Scientist: How can a nanobody grip a site built largely from strands, where greasy side chains need covering and backbone groups need hydrogen-bond partners? The target is an archaeal ASCH domain-containing protein.

Target: MKKLKFDAKYLSKILSGSKTTTLRLGKKEEYSPGDIVEVYVGNNFIGLAKIKNIKYLKWNELTDDEIKRDGFISKEDLKKDLVQYYGEFPEDAEFTLIEFELI

Starting nanobody: QVQLQESGGGLVQPGGSLRLSCAASGFTISTYSMYWVRQAPEKGLEWVSTITYDNGETYYADSVKGRFTVSRDNAKNTLYLQMNSLKPEDAAQYYCAKGWRSPGGVGGYYRGQGTQVTVSS

A model of the two together, with the target as the first chain:
């Protein structure tokens, strides 16, 4: 069964439902709408999730609504967070936006 | 008000069987996905099995697939885990948990206090 792994700092946002998407650098073709995946936050299993939607987009195409669903107040805050994981990236960097629902 | 009470743990030899029970109160188990998870010393929580709210489909971790069976009795509001062919690696505190209903988010995750399974010769 496929897995989604998150940094431990996202636990409360994922459990509260304020984070219902995740942005992954690159084109992640291993996920499809309808997939059931295991969700891990840090080293802990949290639950199963259904993949609701997959969107491939460039960083400069990200909308305010998508940023808020990812659990961030602003694009600047989201970028600071992503840079910790991926390093600096150009405005046209390709990402995969994965929407998930805990079941 | 939500309560989950696990029982049925104990000491068993390798290759043995146990049946765990989880009595629920304060909610109706058929309206939520229900989980079995376990924790061994110095490890994080490990997913074991899930039975889904909407169609009762069952899912298992690879480590237990073919040996464990999750089920529920909606009339008794009780979740079960049948554990066959037990291995030393299965020794852990076992918890049942209330998951989410679709659409997700409201009500939150709740886990009982657990029951101990020990596997030794």
């Amino acid at each position: 069964m496929k897995k989604l792994k998150f940094d431990a700092k996202y636990l409360s946002k994922i459990l509260s439902g304020s984070k219902t998407t995740t942005l992954r650098l690159g084109k992640k073709e291993e996920y499809s709408p309808g997939d059931i995946v295991e969700v891990y936050v840090g080293n802990n299993f949290i639950g199963l999730a259904k993949i609701k939607n997959i969107k491939y987009l460039k960083w400069n195409e990200l909308t305010d609504d998508e940023i808020k669903r990812d659990g961030f107040i602003s694009k600047e805050d989201l970028k600071k967070d992503l840079v910790q994981y991926y390093g600096e990236f150009p405005e046209d960097a390709e990402f995969t936006l994965i929407e998930f629902e805990l079941i | 008000q939500v309560q989950l009470q696990e029982s049925g743990g104990g000491l068993v030899q390798p290759g043995g069987s146990l049946r765990l029970s989880c009595a629920a109160s304060g909610f109706t188990i058929s309206t939520y996905s229900m989980y079995w998870v376990r924790q061994a010393p110095e490890k994080g929580l490990e997913w074991v099995s899930t039975i889904t709210y909407d169609n009762g489909e069952t899912y298992y971790a690879d480590s237990v697939k073919g040996r464990f069976t999750v089920s529920r009795d909606n009339a008794k509001n009780t979740l079960y885990l049948q554990m066959n062919s037990l291995k030393p690696e299965d020794a852990a505190q076992y918890y049942c948990a209330k998951g989410w209903r679709s659409p997700g988010g409201v009500g939150g995750y709740y886990r009982g206090q657990g029951t101990q399974v020990t596997v030794s010769s």

Colleague: Every structure and binding effect here is computed, not measured. Numbering is sequential along each chain, without an antibody scheme. Each round mutates the working design, initially this nanobody.

Scientist: Binder S33 grazes target I103, while binder Y35 rests against target F45, G47, L48 and I103, hydrogen-bonding to the L48 and I103 backbone. Tighter or looser after S33M and Y35N?

Colleague: Predicted to be much looser, with no reliable pose. Losing the ring may contribute, but the mutations' effects can't be separated.

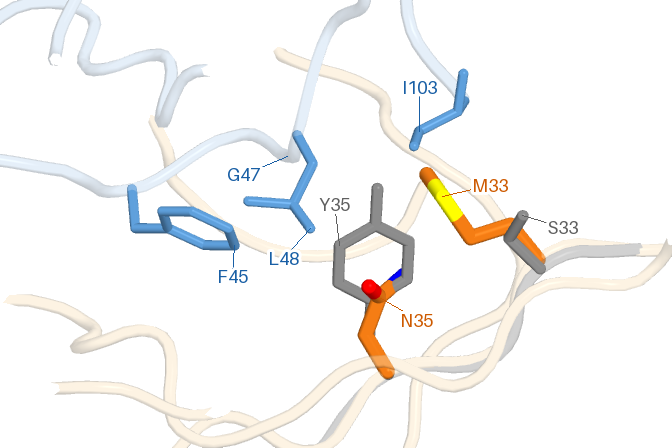
Y35N and S33M overlaid on the earlier pose, with old side chains gray, new ones orange, and target F45, G47, L48 and I103 blue. Here and below, any dashes link polar atoms that lie close in one sampled model; the text goes by what most predictions agree on, which may be fewer bonds.

Scientist: Binder Y53 has no steady contact, and W100 covers target L15, I46, L102 and I103. How would you characterise Y53W with W100V?

Colleague: Unfavourable: predicted binding suffers. Valine keeps target L15 and L102, while the new tryptophan only brushes I103, perhaps too little compensation.

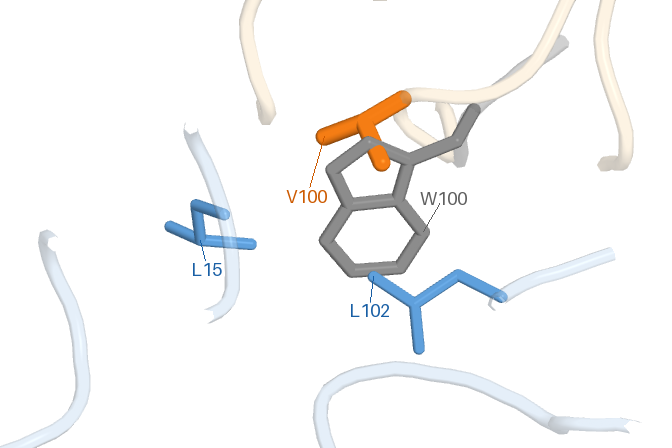
W100V near target L15 and L102, with the old binder overlaid on the new pose.

Scientist: Binder T50 touches target L48. Does T50Y, with W100F on that same hydrophobic patch, leave affinity intact?

Colleague: Yes, predicted affinity is about the same, so neither is kept. The tyrosine reaches target L48 and I103, and the phenylalanine L102 and I103. Binder Y59 loses its contacts, so gains and losses may cancel.

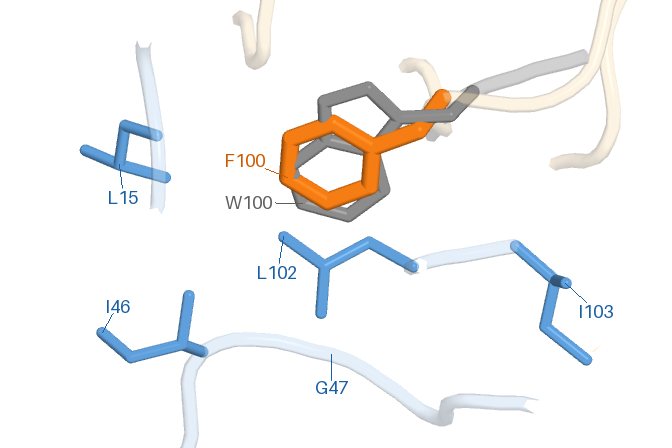
W100F beside target L15, I46, L102 and I103.

Scientist: Binder Y35 bonds to the target backbone, and Y109 skims target I46. Is the Y35F, Y109T variant predicted to bind more strongly?

Colleague: No, far more weakly, without a dependable pose. Phenylalanine lacks the hydrogen-bonding hydroxyl, though losing the ring at 109 could also matter.

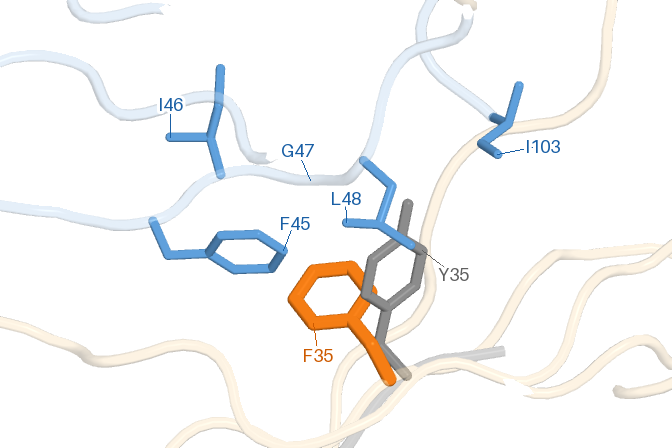
Y35F beside target F45, G47, L48 and I103.

Scientist: Binder Y59 lies against target M1, I36 and L48, and G104's backbone bonds to target E101. Should Y59N and G104Y, plus Y109E near target I46, increase affinity?

Colleague: No, a large decrease is expected, and no convincing complex forms. A charge beside hydrophobic I46 is one possible cause.

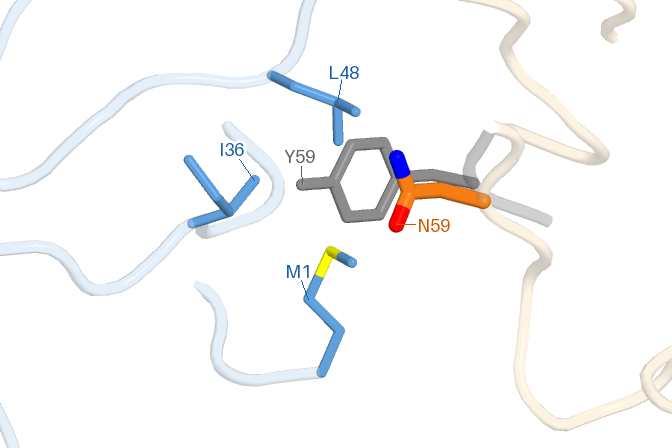
Y59N beside target M1, I36 and L48.

Scientist: Binder W100 covers the patch around target L102, and P103 grazes target E101. Say whether W100E with P103N raises binding.

Colleague: It doesn't; modelled binding is flat. The pose shifts, the glutamate finds no steady partner, and the asparagine bonds to target L15's backbone. New hydrogen bonds may offset the lost packing.

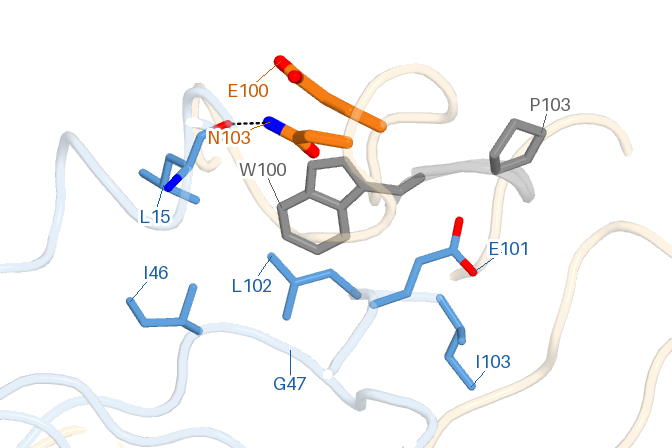
W100E and P103N near target L15, I46, E101, L102 and I103.

Scientist: Back to binder S33 by target I103, Y35 against the target's F45 strand, and Y109 by target I46. Tighter or looser after S33D, Y35N and Y109W?

Colleague: Looser, by prediction. The aspartate meets target I103 and the new tryptophan bonds to I46's backbone, but the asparagine scarcely reaches F45. Binder W100 also loses target I46 and I103, so thinner packing may be responsible.

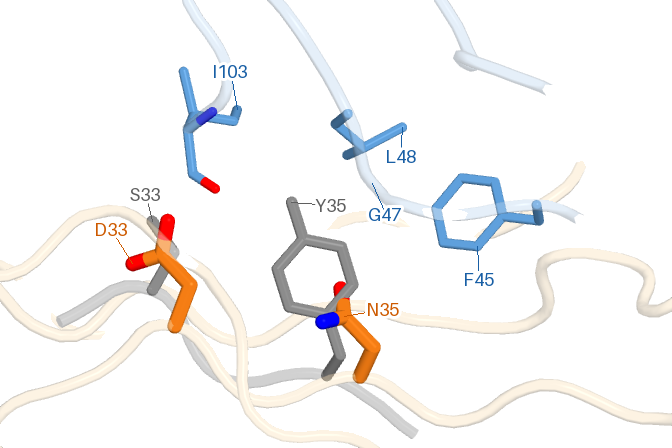
Y35N and S33D beside target F45, G47, L48 and I103.

Scientist: Binder Y35 and Y59 both touch target L48, and G104 bonds to target E101. What is the effect of Y35A, Y59M and G104N?

Colleague: Unfavourable: computed binding weakens. Alanine and asparagine make no lasting contact, and methionine retains only target L48. The reduced coverage probably hurts.

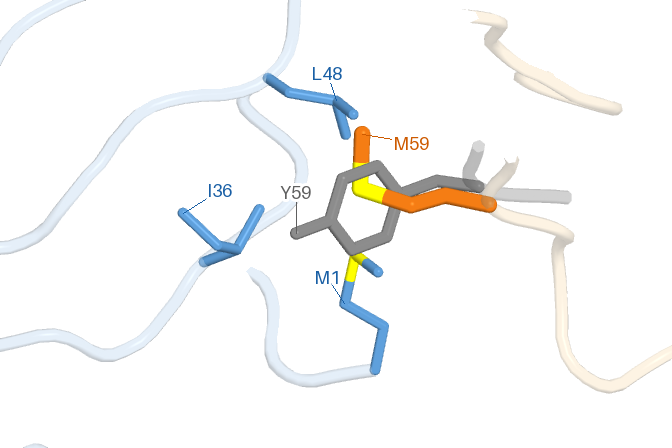
Y59M beside target M1, I36 and L48.

Scientist: S33E, Y35R and Y109K replace neighbours of target I103, F45 and I46, respectively. Does affinity survive?

Colleague: No, predicted affinity drops sharply, with no trustworthy pose. Burying charges against those greasy side chains is plausibly costly.

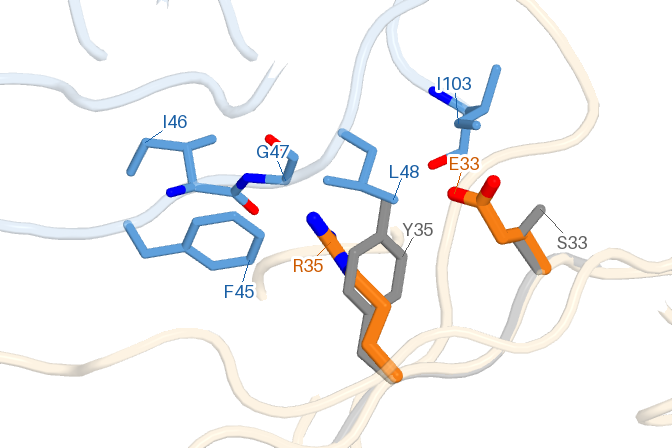
Y35R and S33E overlaid on the earlier pose, near target F45, I46, L48 and I103.

Scientist: Y35R and G104L alter residues that bond to the target's backbone and its E101, respectively. Is stronger binding predicted?

Colleague: No, it appears much weaker, and the pose is uncertain. Arginine at 35 may again suit the hydrophobic surroundings poorly, though it isn't tested alone.

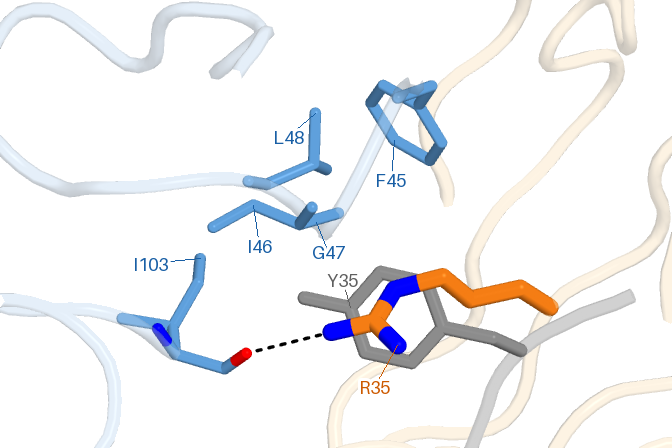
Y35R beside target F45, I46, L48 and I103.

Scientist: Binder W100 spans target L15, I46, L102 and I103, and G105 brushes target L15. Are W100R and G105P expected to increase affinity?

Colleague: No real change is expected. Arginine keeps target L102 and I103, perhaps through its hydrocarbon stem. Proline has no steady contact, while binder V106 picks up target S16.

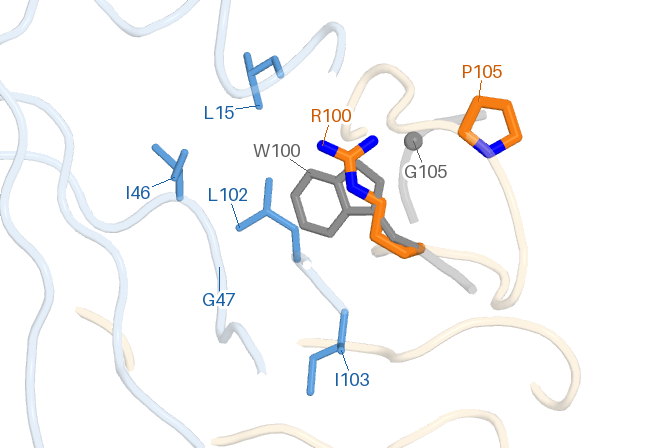
W100R and G105P near target L15, I46, L102 and I103.

Scientist: Binder G99 and P103 lightly touch target I103 and E101, respectively. Do G99N and P103E raise binding?

Colleague: They don't; they lower predicted binding, so the working design remains the start. Crowding or repulsion from target E101 is conceivable, but no reliable pose shows either.

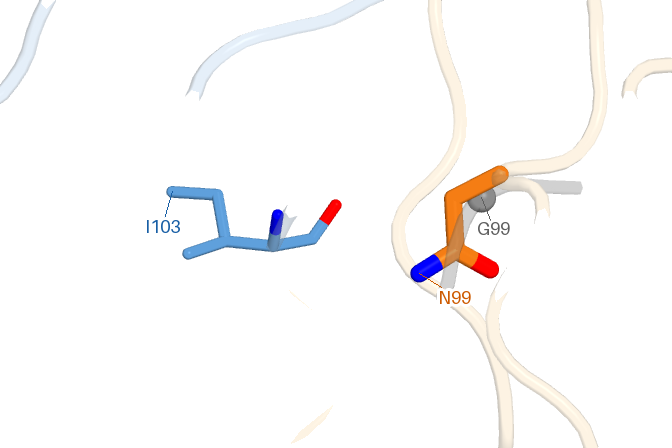
G99N beside target I103.

Scientist: Binder Y35 contacts target F45, G47, L48 and I103, and T52 grazes that same I103. Tighter or looser after Y35N and T52V?

Colleague: Predicted tighter, and this becomes the working design. The pose shifts: asparagine sits against target F45, while valine only skims I103. Binder S33 and Y109 now bond to the target backbone at I103 and F45, and binder W47's backbone bonds to target Y40. The earlier Y35N variants both replace S33, so keeping serine may matter, though T52V could contribute too.

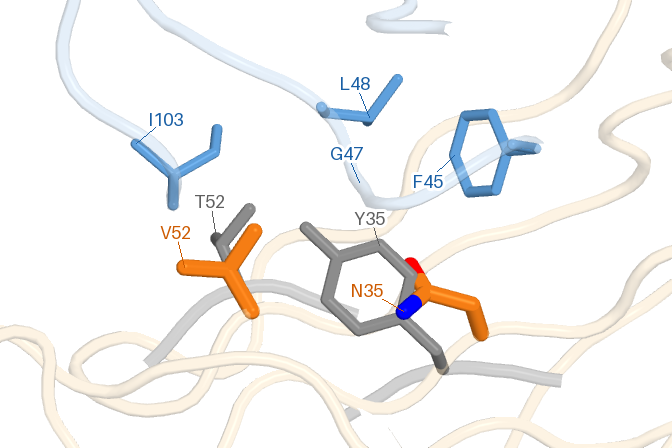
Y35N and T52V beside target F45, G47, L48 and I103.

Scientist: Binder S33 now bonds to target I103's backbone, and T50 touches target L48. Characterise S33W with T50Y.

Colleague: Very unfavourable: predicted binding suffers badly, no clear pose emerges, and neither is kept. T50Y appears in a neutral pair earlier, which casts suspicion on tryptophan's bulk and the lost serine bond.

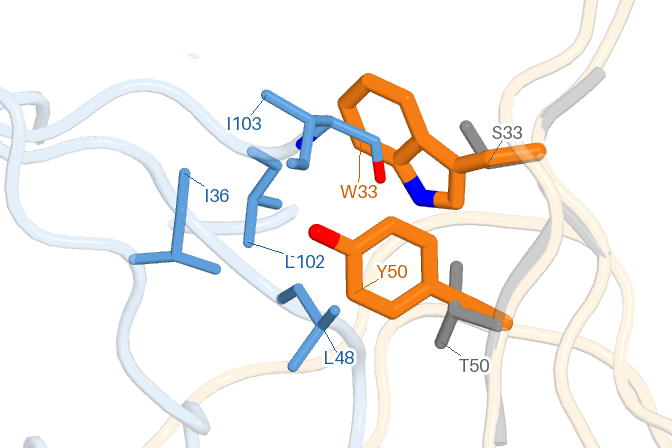
S33W and T50Y overlaid on the earlier pose, near target I36, L48, L102 and I103.

Scientist: Binder N55 has no steady partner, W100 now touches target L15 and L102, and Y109 contacts target F45 and I46, bonding to F45's backbone. Do N55G, W100P and Y109F leave affinity unchanged?

Colleague: No, predicted affinity actually increases, and all three carry forward. Proline keeps target L15 and L102, phenylalanine keeps I46 without the hydrogen bond, and glycine stays unengaged. Binder Y53 gains target I103. Proline might steady the loop, but no mutation can take sole credit.

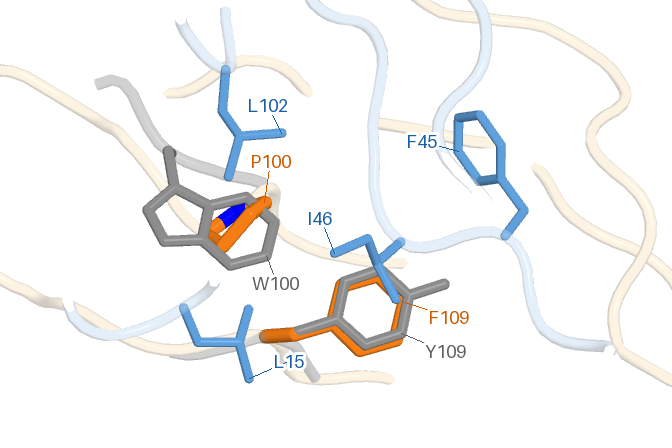
W100P and Y109F beside target L15, F45, I46 and L102.

Scientist: Here binder Y59 touches target M1, I36 and L48, while G104 has no lasting contact. Is the Y59L, G104K variant predicted to bind more strongly?

Colleague: Yes, it appears to, and both are kept. Leucine touches only target L48 and lysine has no steady partner, so the contacts don't explain the gain.

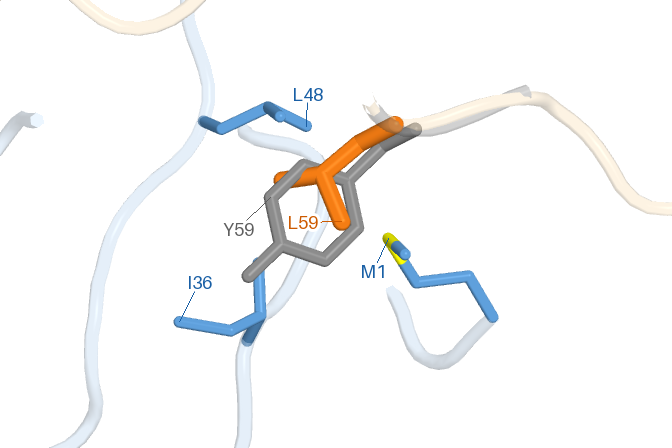
Y59L beside target M1, I36 and L48.

Scientist: Which design ranks highest overall?

Colleague: That one, carrying Y35N, T52V, N55G, Y59L, W100P, G104K and Y109F. It is predicted to bind far better than the start, with a confidently modelled interface.

Final nanobody: QVQLQESGGGLVQPGGSLRLSCAASGFTISTYSMNWVRQAPEKGLEWVSTIVYDGGETLYADSVKGRFTVSRDNAKNTLYLQMNSLKPEDAAQYYCAKGPRSPKGVGGFYRGQGTQVTVSS

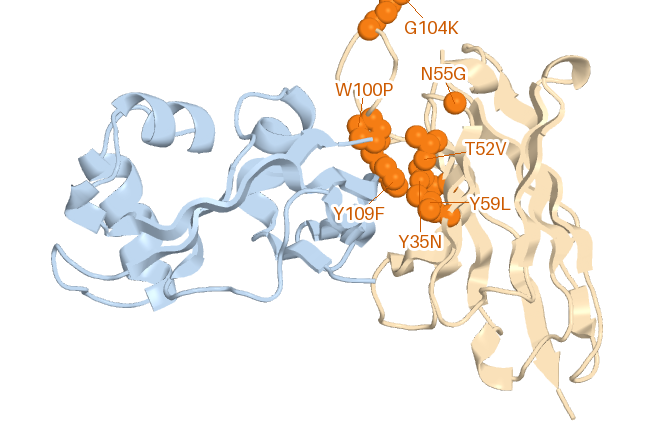
The final complex, with target pale blue, binder pale orange, and side chains that differ from the start as orange spheres.

Scientist: So what does this target want from a binder?

Colleague: The predictions favour backbone pairing surrounded by hydrophobic cover. In the framework, binder L45 pairs with the backbone of target N43 and F45. Binder V37 and W47 cover target F45, with W47 also reaching target M1, E38 and L48. From the loops, binder T50 and L59 meet target L48, Y53 meets target I103, F109 meets target I46, and P100 meets target L15 and L102. Binder R101 adds a salt bridge to target E101.

They also favour a small hydrogen-bonding serine at binder 33, with asparagine at 35 alongside valine at 52. Binder position 100 accepts varied side chains, while 109 fares best as phenylalanine or tyrosine. They argue against bulk or acid at 33, arginine at 35, and small polar or charged residues at 109, though each warning rests on combined mutations.